# A minibinder against a Bacteroidota class I SAM-dependent methyltransferase

The starting design is a 92-residue minibinder that lays two strands along a class I SAM-dependent methyltransferase from Bacteroidota. Binder strand 1 pairs through backbone hydrogen bonds with one target strand, and binder strand 2 with the target's C-terminal stretch. All structures here are modeled, so every binding effect is a prediction, not a measurement.

Target sequence: MKQFWNERYAEKEFAFGKEPNQFLKDNLHKLRKGKILFVAEGEGRNAVFAAENGYTVVAFDYSESAKNKAITLAKEQNVELDYLVSDVMELPFEPESFDAIVFIFAHFPSEIRKQAHQKLVFLLKPDGKILFEAFEKINFNIPLVVRKR

Starting design: EDEIRIRALMTFSPGLSIELKEISLDEGELTLFLRVNDEDIEISIELDDTDSSIRIKVDEFLLENGTRVRVTVTATRSGNELFIELTVRRVN

Folding the sequences together gives this model.
Amino acid sequence: MKQFWNERYAEKEFAFGKEPNQFLKDNLHKLRKGKILFVAEGEGRNAVFAAENGYTVVAFDYSESAKNKAITLAKEQNVELDYLVSDVMELPFEPESFDAIVFIFAHFPSEIRKQAHQKLVFLLKPDGKILFEAFEKINFNIPLVVRKR
Amino acid sequence: EDEIRIRALMTFSPGLSIELKEISLDEGELTLFLRVNDEDIEISIELDDTDSSIRIKVDEFLLENGTRVRVTVTATRSGNELFIELTVRRVN
């Protein structure tokens, strides 16, 4: 997992540019000001944008190369970015600690996708929001599970 | 057989266990398959790919334990792009 993502980012320049995703740009204001988790953030364009707009931002990815690019971008934009290089199953976050979770082209292998999504969504506060963008074939599965008391 | 871009904003109400299992688009019918408190429910909305107007569907479901759930879907389709807002709330 970690080696796969490091190789992908190392093989490409800034793969998605430095501008934030348009869906995020159009909808960030719908997320309560607070703490946002960016899943598989890559080179940081989206997390930096949210930080520029006053959100407390945490991101993670498997790739050290991606983190380094994201930190460089954050410095250029004079924002702080908490970016972890970690396996999704080893994240150190408390349950129900995020106001929103953002999945923008956040790809997980099919073997762990449901489990990864379950773990991540468990980090969402009550009434928190999920922002999700992907390209999918028609009739696709999104096993997003929120378990509440 | 082209890929479709899914853009979704989802709000999950406290007091419920909610899973969005699948999104299906078939001949202009958008269906969201949900599991709420271990019961399967679904909500469907017709989307006209020649008219990008906003469509809204609200359904209520009474679960076996007496919990009443309101599911609201707001959807827009433009060609191969879907924007979906999904809210699932307990109402009793």

Each mutant makes substitutions in the running best binder, and they carry forward only if predicted binding improves.

## R7E, F12L and I18V

How does binding shift, if at all, with R7E, F12L and I18V?

Result: Predicted binding shifts sharply downward. Binder R7 forms a salt bridge with target E133, whereas E7 puts two negative charges together, a likely cost. Binder E85 also loses its bridge to target K30. Binder L12 adds contacts, including target V121 and L124, and V18 keeps its backbone bond.

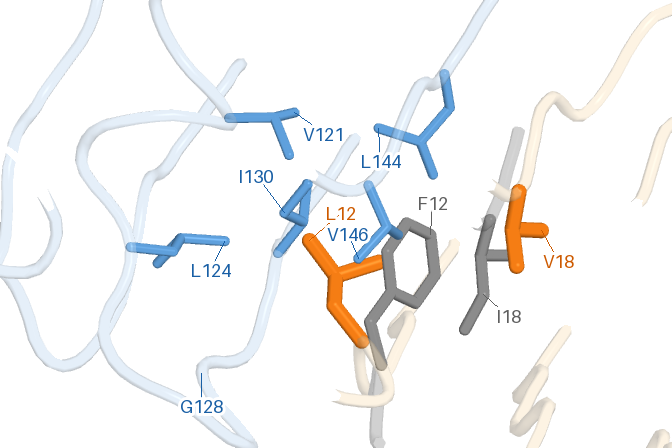
F12L and I18V near target V121, L124, I130 and V146, with old side chains gray, new ones orange and target residues blue. Each close-up shows one of several predicted models, with close polar atoms joined by dashes; the discussion ignores those that don't recur across predictions.

## F12K and L16E

Suppose you introduce F12K and L16E. What happens to binding?

Result: Predicted binding decreases greatly. Binder F12 rests against target I130 and V146; K12 instead hydrogen-bonds to the backbone of target V121 and L124, bringing charge into probably unsuitable hydrophobic surroundings. The pose moves, and binder positions 16 and 18 lose their backbone bonds to the target.

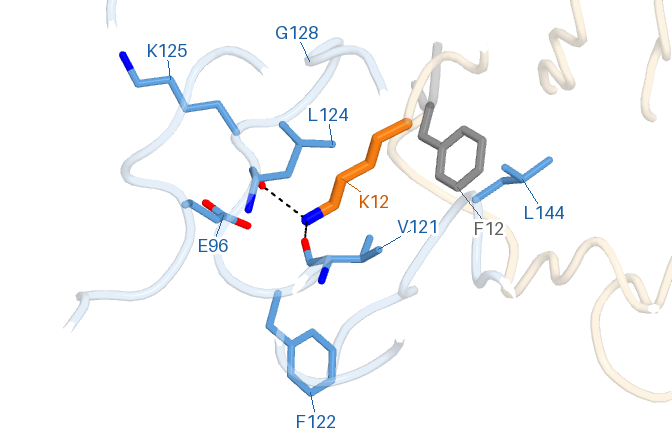
F12K near target V121, L124 and G128.

## R5W, I18L and E22L

If the running best acquires R5W, I18L and E22L, which way does binding move?

Result: Far downward, the prediction says. Binder W5 keeps only a hydrogen bond to target E133 where arginine made a salt bridge. Binder L22 touches target N139, and L18 pairs with target L144 instead of V146. Binder L20 and K21 lose their backbone bonds, suggesting that strand 2 slips.

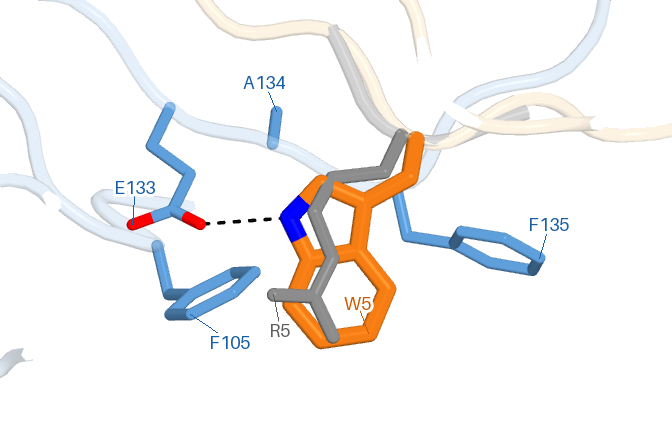
R5W beside target E133 and F135.

## T11S and E19V

Do T11S and E19V shift binding?

Result: Modeled binding shifts steeply downward. Binder S11 loses threonine's hydrogen bond to target K129, and V19 cannot replace glutamate's salt bridge with target K114. Binder V19 also takes over L20's backbone bond with target L144, so the bridge may help keep strand 2 aligned.

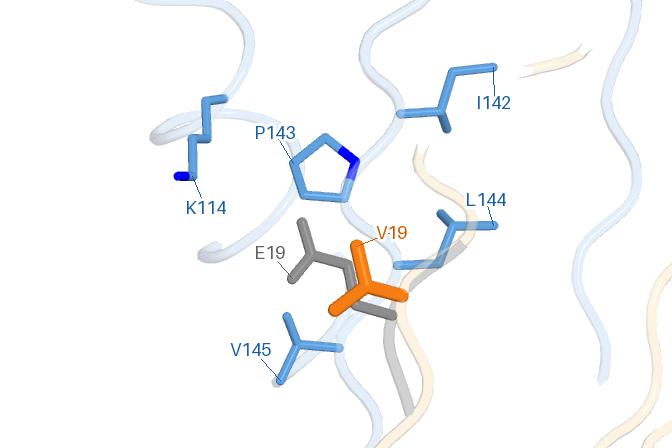
E19V near target K114, P143 and L144.

## I6V and L9A

What happens to binding when you introduce I6V and L9A?

Result: Expected binding decreases severely, and the binder cannot be placed reliably. Binder I6 lies against target E136 and F140, and L9 against target K30, K129 and L131. Shortening both plausibly removes too much packing.

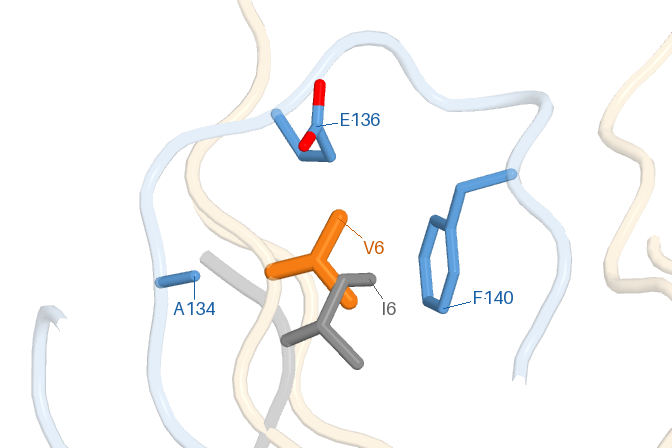
I6V with target A134, E136 and F140.

## F12M and E19H

With F12M and E19H, which direction does binding take?

Result: It is predicted to go far downward. Flexible binder M12 keeps target V146 but trades I130 for L124. Binder H19 lacks the salt bridge to target K114, and binder positions 18, 20 and 21 lose their backbone pairing, again suggesting that the glutamate steadies strand 2.

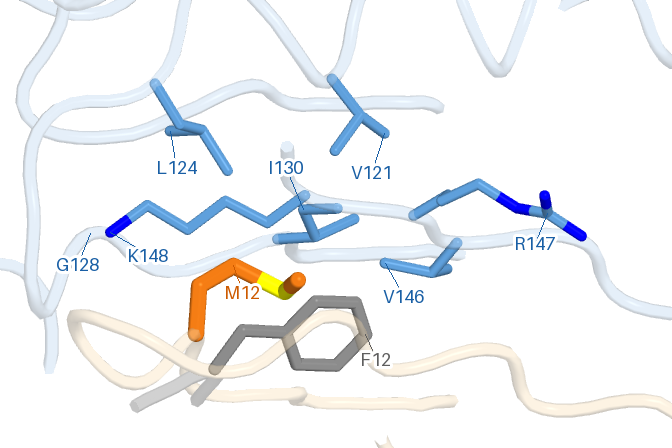
F12M near target L124, I130 and V146.

## I4M, M10S and F83W

How does the I4M, M10S and F83W mutant shift binding?

Result: Computed binding shifts strongly downward. Binder M4 gains target I138 and W83 stays on target F23, though binder E85 loses its salt bridge. The likeliest cost is at binder position 10: methionine fills the space among target I130, F132 and L144, while small, polar serine keeps only the backbone bond.

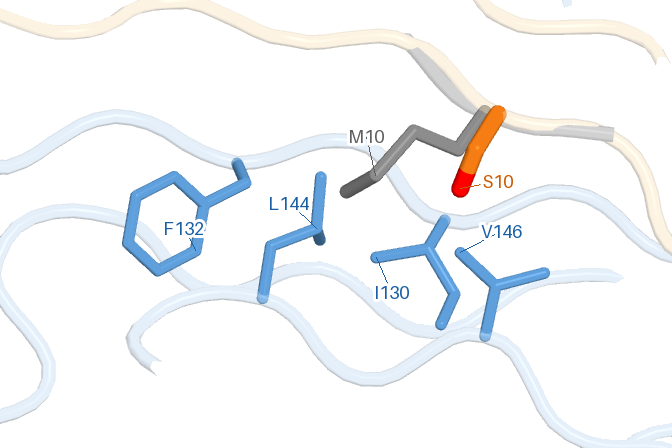
M10S near target I130, F132 and L144.

## I4Y and I6L

Suppose you make I4Y and I6L. What happens to binding?

Result: Predicted binding increases. Binder Y4 reaches target I138, as does binder L25, and binder L6 contacts target F132 in place of F140. Both substituted positions keep their backbone bonds. Better hydrophobic packing may explain the gain, though neither substitution is tested alone. Both enter the running best.

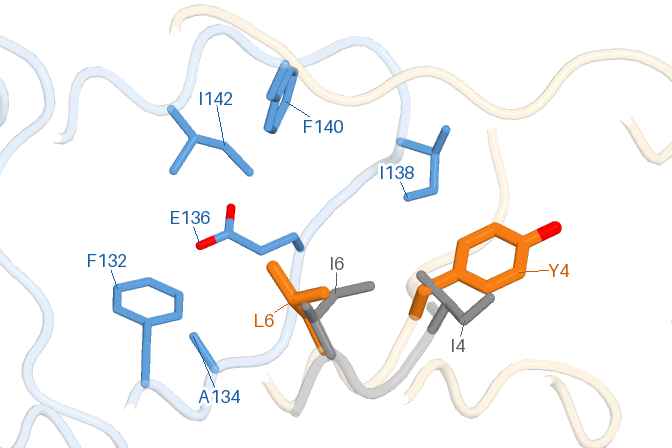
I4Y and I6L near target F132, E136, I138 and F140.

## L16I and K21R

If the running best takes on L16I and K21R, where does binding go?

Result: Probably nowhere; the prediction stays about flat. Binder R21 preserves lysine's charge and its backbone bond to target I142. Binder I16 loses the backbone bond to target K148, which therefore seems dispensable. Neither substitution is kept.

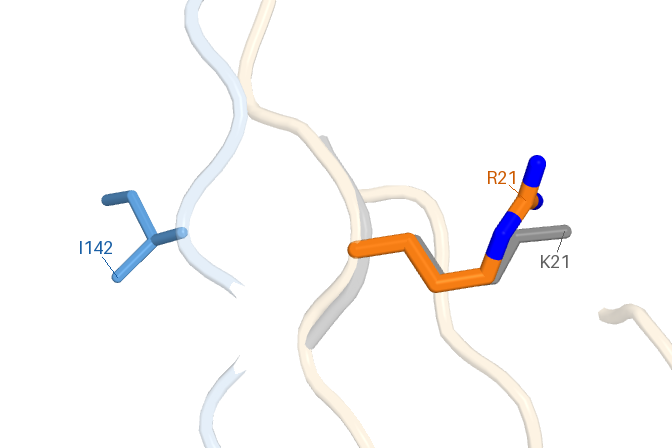
K21R beside target I142.

## M10F and E46K

Is binding shifted by M10F and E46K?

Result: Predicted binding hardly shifts. Binder F10 covers target I130, F132 and L144 just as methionine does, suggesting that either large hydrophobic residue fits. Binder position 46 has no lasting target contact with either charge. The running best stands.

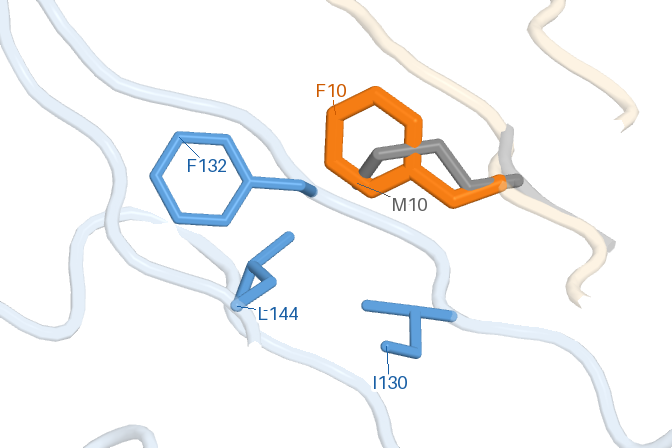
M10F among target I130, F132 and L144.

## A8W and G15L

You introduce A8W and G15L. How does binding respond?

Result: Modeled binding decreases. Binder A8 contributes only a backbone bond; W8 adds packing on target I130 and F132. However, binder L6 loses target F132, and M10 loses target I130 and L144, so the large ring probably crowds its neighbors. Binder L15 finds no stable partner.

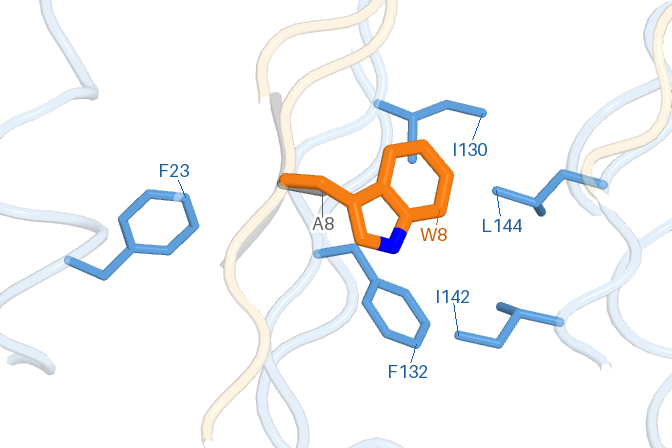
A8W near target I130, F132 and L144.

## L9I, P14R and I18V

Which way would binding move with L9I, P14R and I18V?

Result: Upward, according to the prediction. Binder I9 keeps target L131 but contacts target helix residues F23 and N27 instead of K30 and K129. Beta-branched isoleucine favors strands and may fit better here. Binder R14 keeps target P126 but loses D127, and V18 retains its backbone bond. All three carry forward and share the credit.

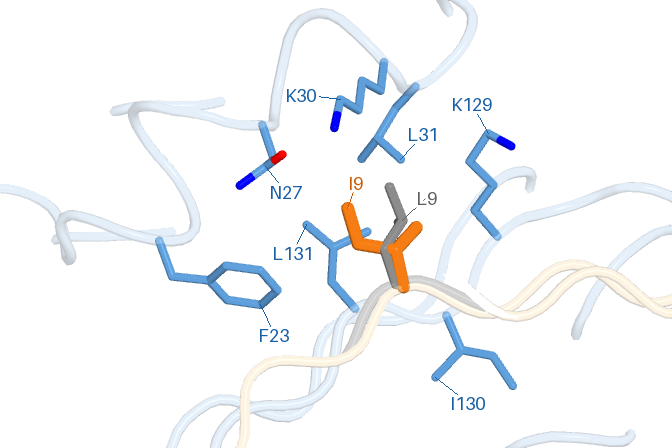
L9I near target F23, N27, K30 and L131.

## R5Q, F83Y and E85K

How does binding shift with R5Q, F83Y and E85K?

Result: Expected binding shifts far downward. Neutral binder Q5 reduces the salt bridge with target E133 to a hydrogen bond, and K85 abandons the bridge with target K30. Binder Y83 only grazes target F23, where phenylalanine packs. The lost charge pairs probably contribute.

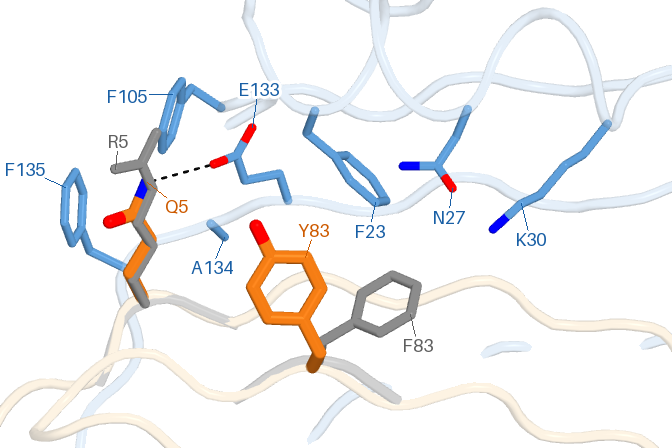
R5Q and F83Y near target E133, F135 and F23.

## F12Y and L16Y

What happens to binding after F12Y and L16Y?

Result: Computed binding decreases. Binder Y12 keeps target V146 and adds L124, K125 and P126. Binder Y16 loses the backbone bond to target K148, but so does the tolerated I16. The contacts do not clearly explain the drop.

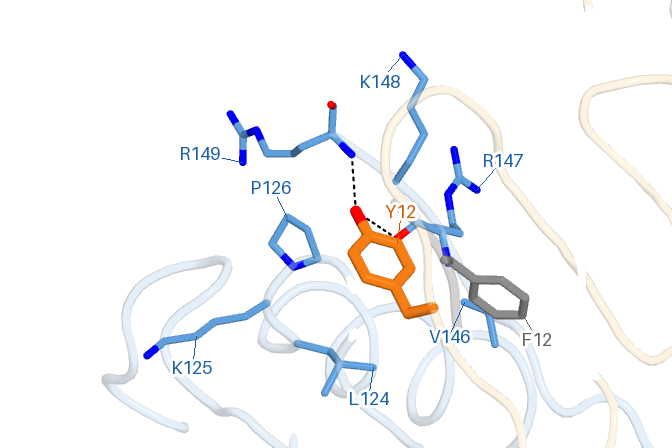
F12Y near target L124, K125, P126 and V146.

## L6Q and L16H

If the running best acquires L6Q and L16H, which way does binding move?

Result: Sharply downward, as modeled. Binder Q6 keeps its backbone bond to target A134 but leaves target F132 for E136; a polar amide probably replaces leucine poorly beside an aromatic ring. Binder H16 loses regular contact with the target.

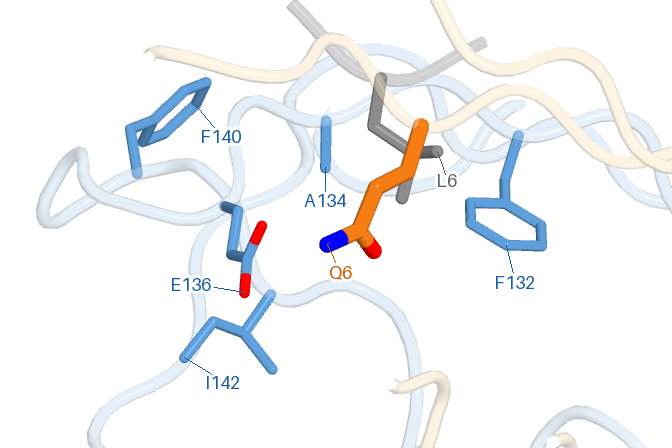
L6Q near target F132, A134 and E136.

## L6I, I9L and R14P

Does restoring the starting residues with L6I, I9L and R14P shift binding?

Result: Predicted binding shifts downward. Binder I6 leaves target F132, and L9 leaves target F23 and N27, while P14 still touches target P126. This supports the three replaced residues as a group, without separating their contributions.

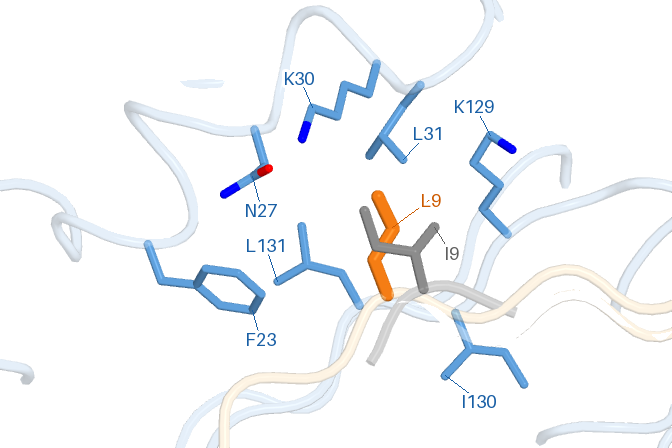
I9L near target F23, N27, K30 and L131.

## I9A and L25M

Suppose you introduce I9A and L25M. What happens to binding?

Result: Predicted binding decreases greatly, and no dependable binding arrangement emerges. Binder I9 contacts target F23, N27 and L131, and binder L25 covers target I138. Both mutants with alanine at position 9 lose a reliable placement, suggesting that bulk matters there, although each carries a second substitution.

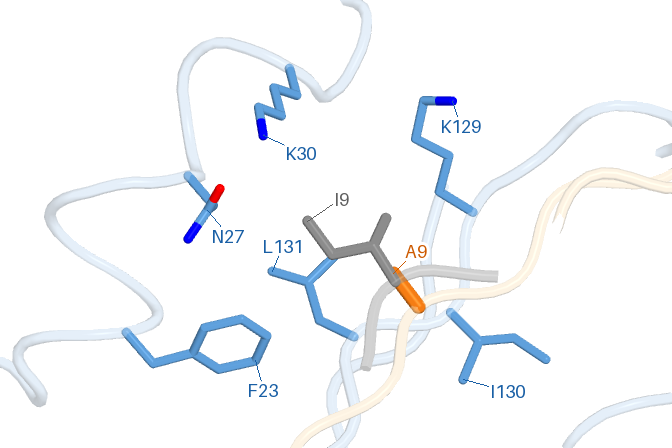
I9A, overlaid on the earlier design's pose, near target F23, N27 and L131.

## What this target wants

The best design carries I4Y, I6L, L9I, P14R and I18V, with a confidently modeled interface and better predicted binding than the start.

Final design: EDEYRLRAIMTFSRGLSVELKEISLDEGELTLFLRVNDEDIEISIELDDTDSSIRIKVDEFLLENGTRVRVTVTATRSGNELFIELTVRRVN

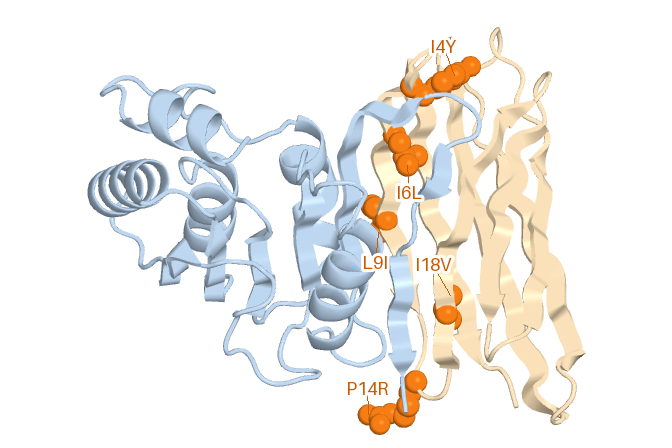
The final complex, with the target pale blue, the binder pale orange and side chains that differ from the start as orange spheres.

The predictions favor two well-aligned binder strands with hydrophobic side chains of suitable size. Binder Y4 and L25 cover target I138, binder L6 meets target F132, and binder I9 and F83 meet target F23. Binder position 10 takes methionine or phenylalanine against target I130 and L144, and no mutant replacing binder F12, beside target V146, improves the prediction.

They also favor complementary charges: binder R5 and R7 with target E133, binder E19 with target K114, and binder E85 with target K30.

Because substitutions come in groups, individual preferences remain inferences. The predictions argue against removing those charge pairs, polar residues at binder positions 6 and 10, lysine at 12, alanine at 9 and tryptophan at 8.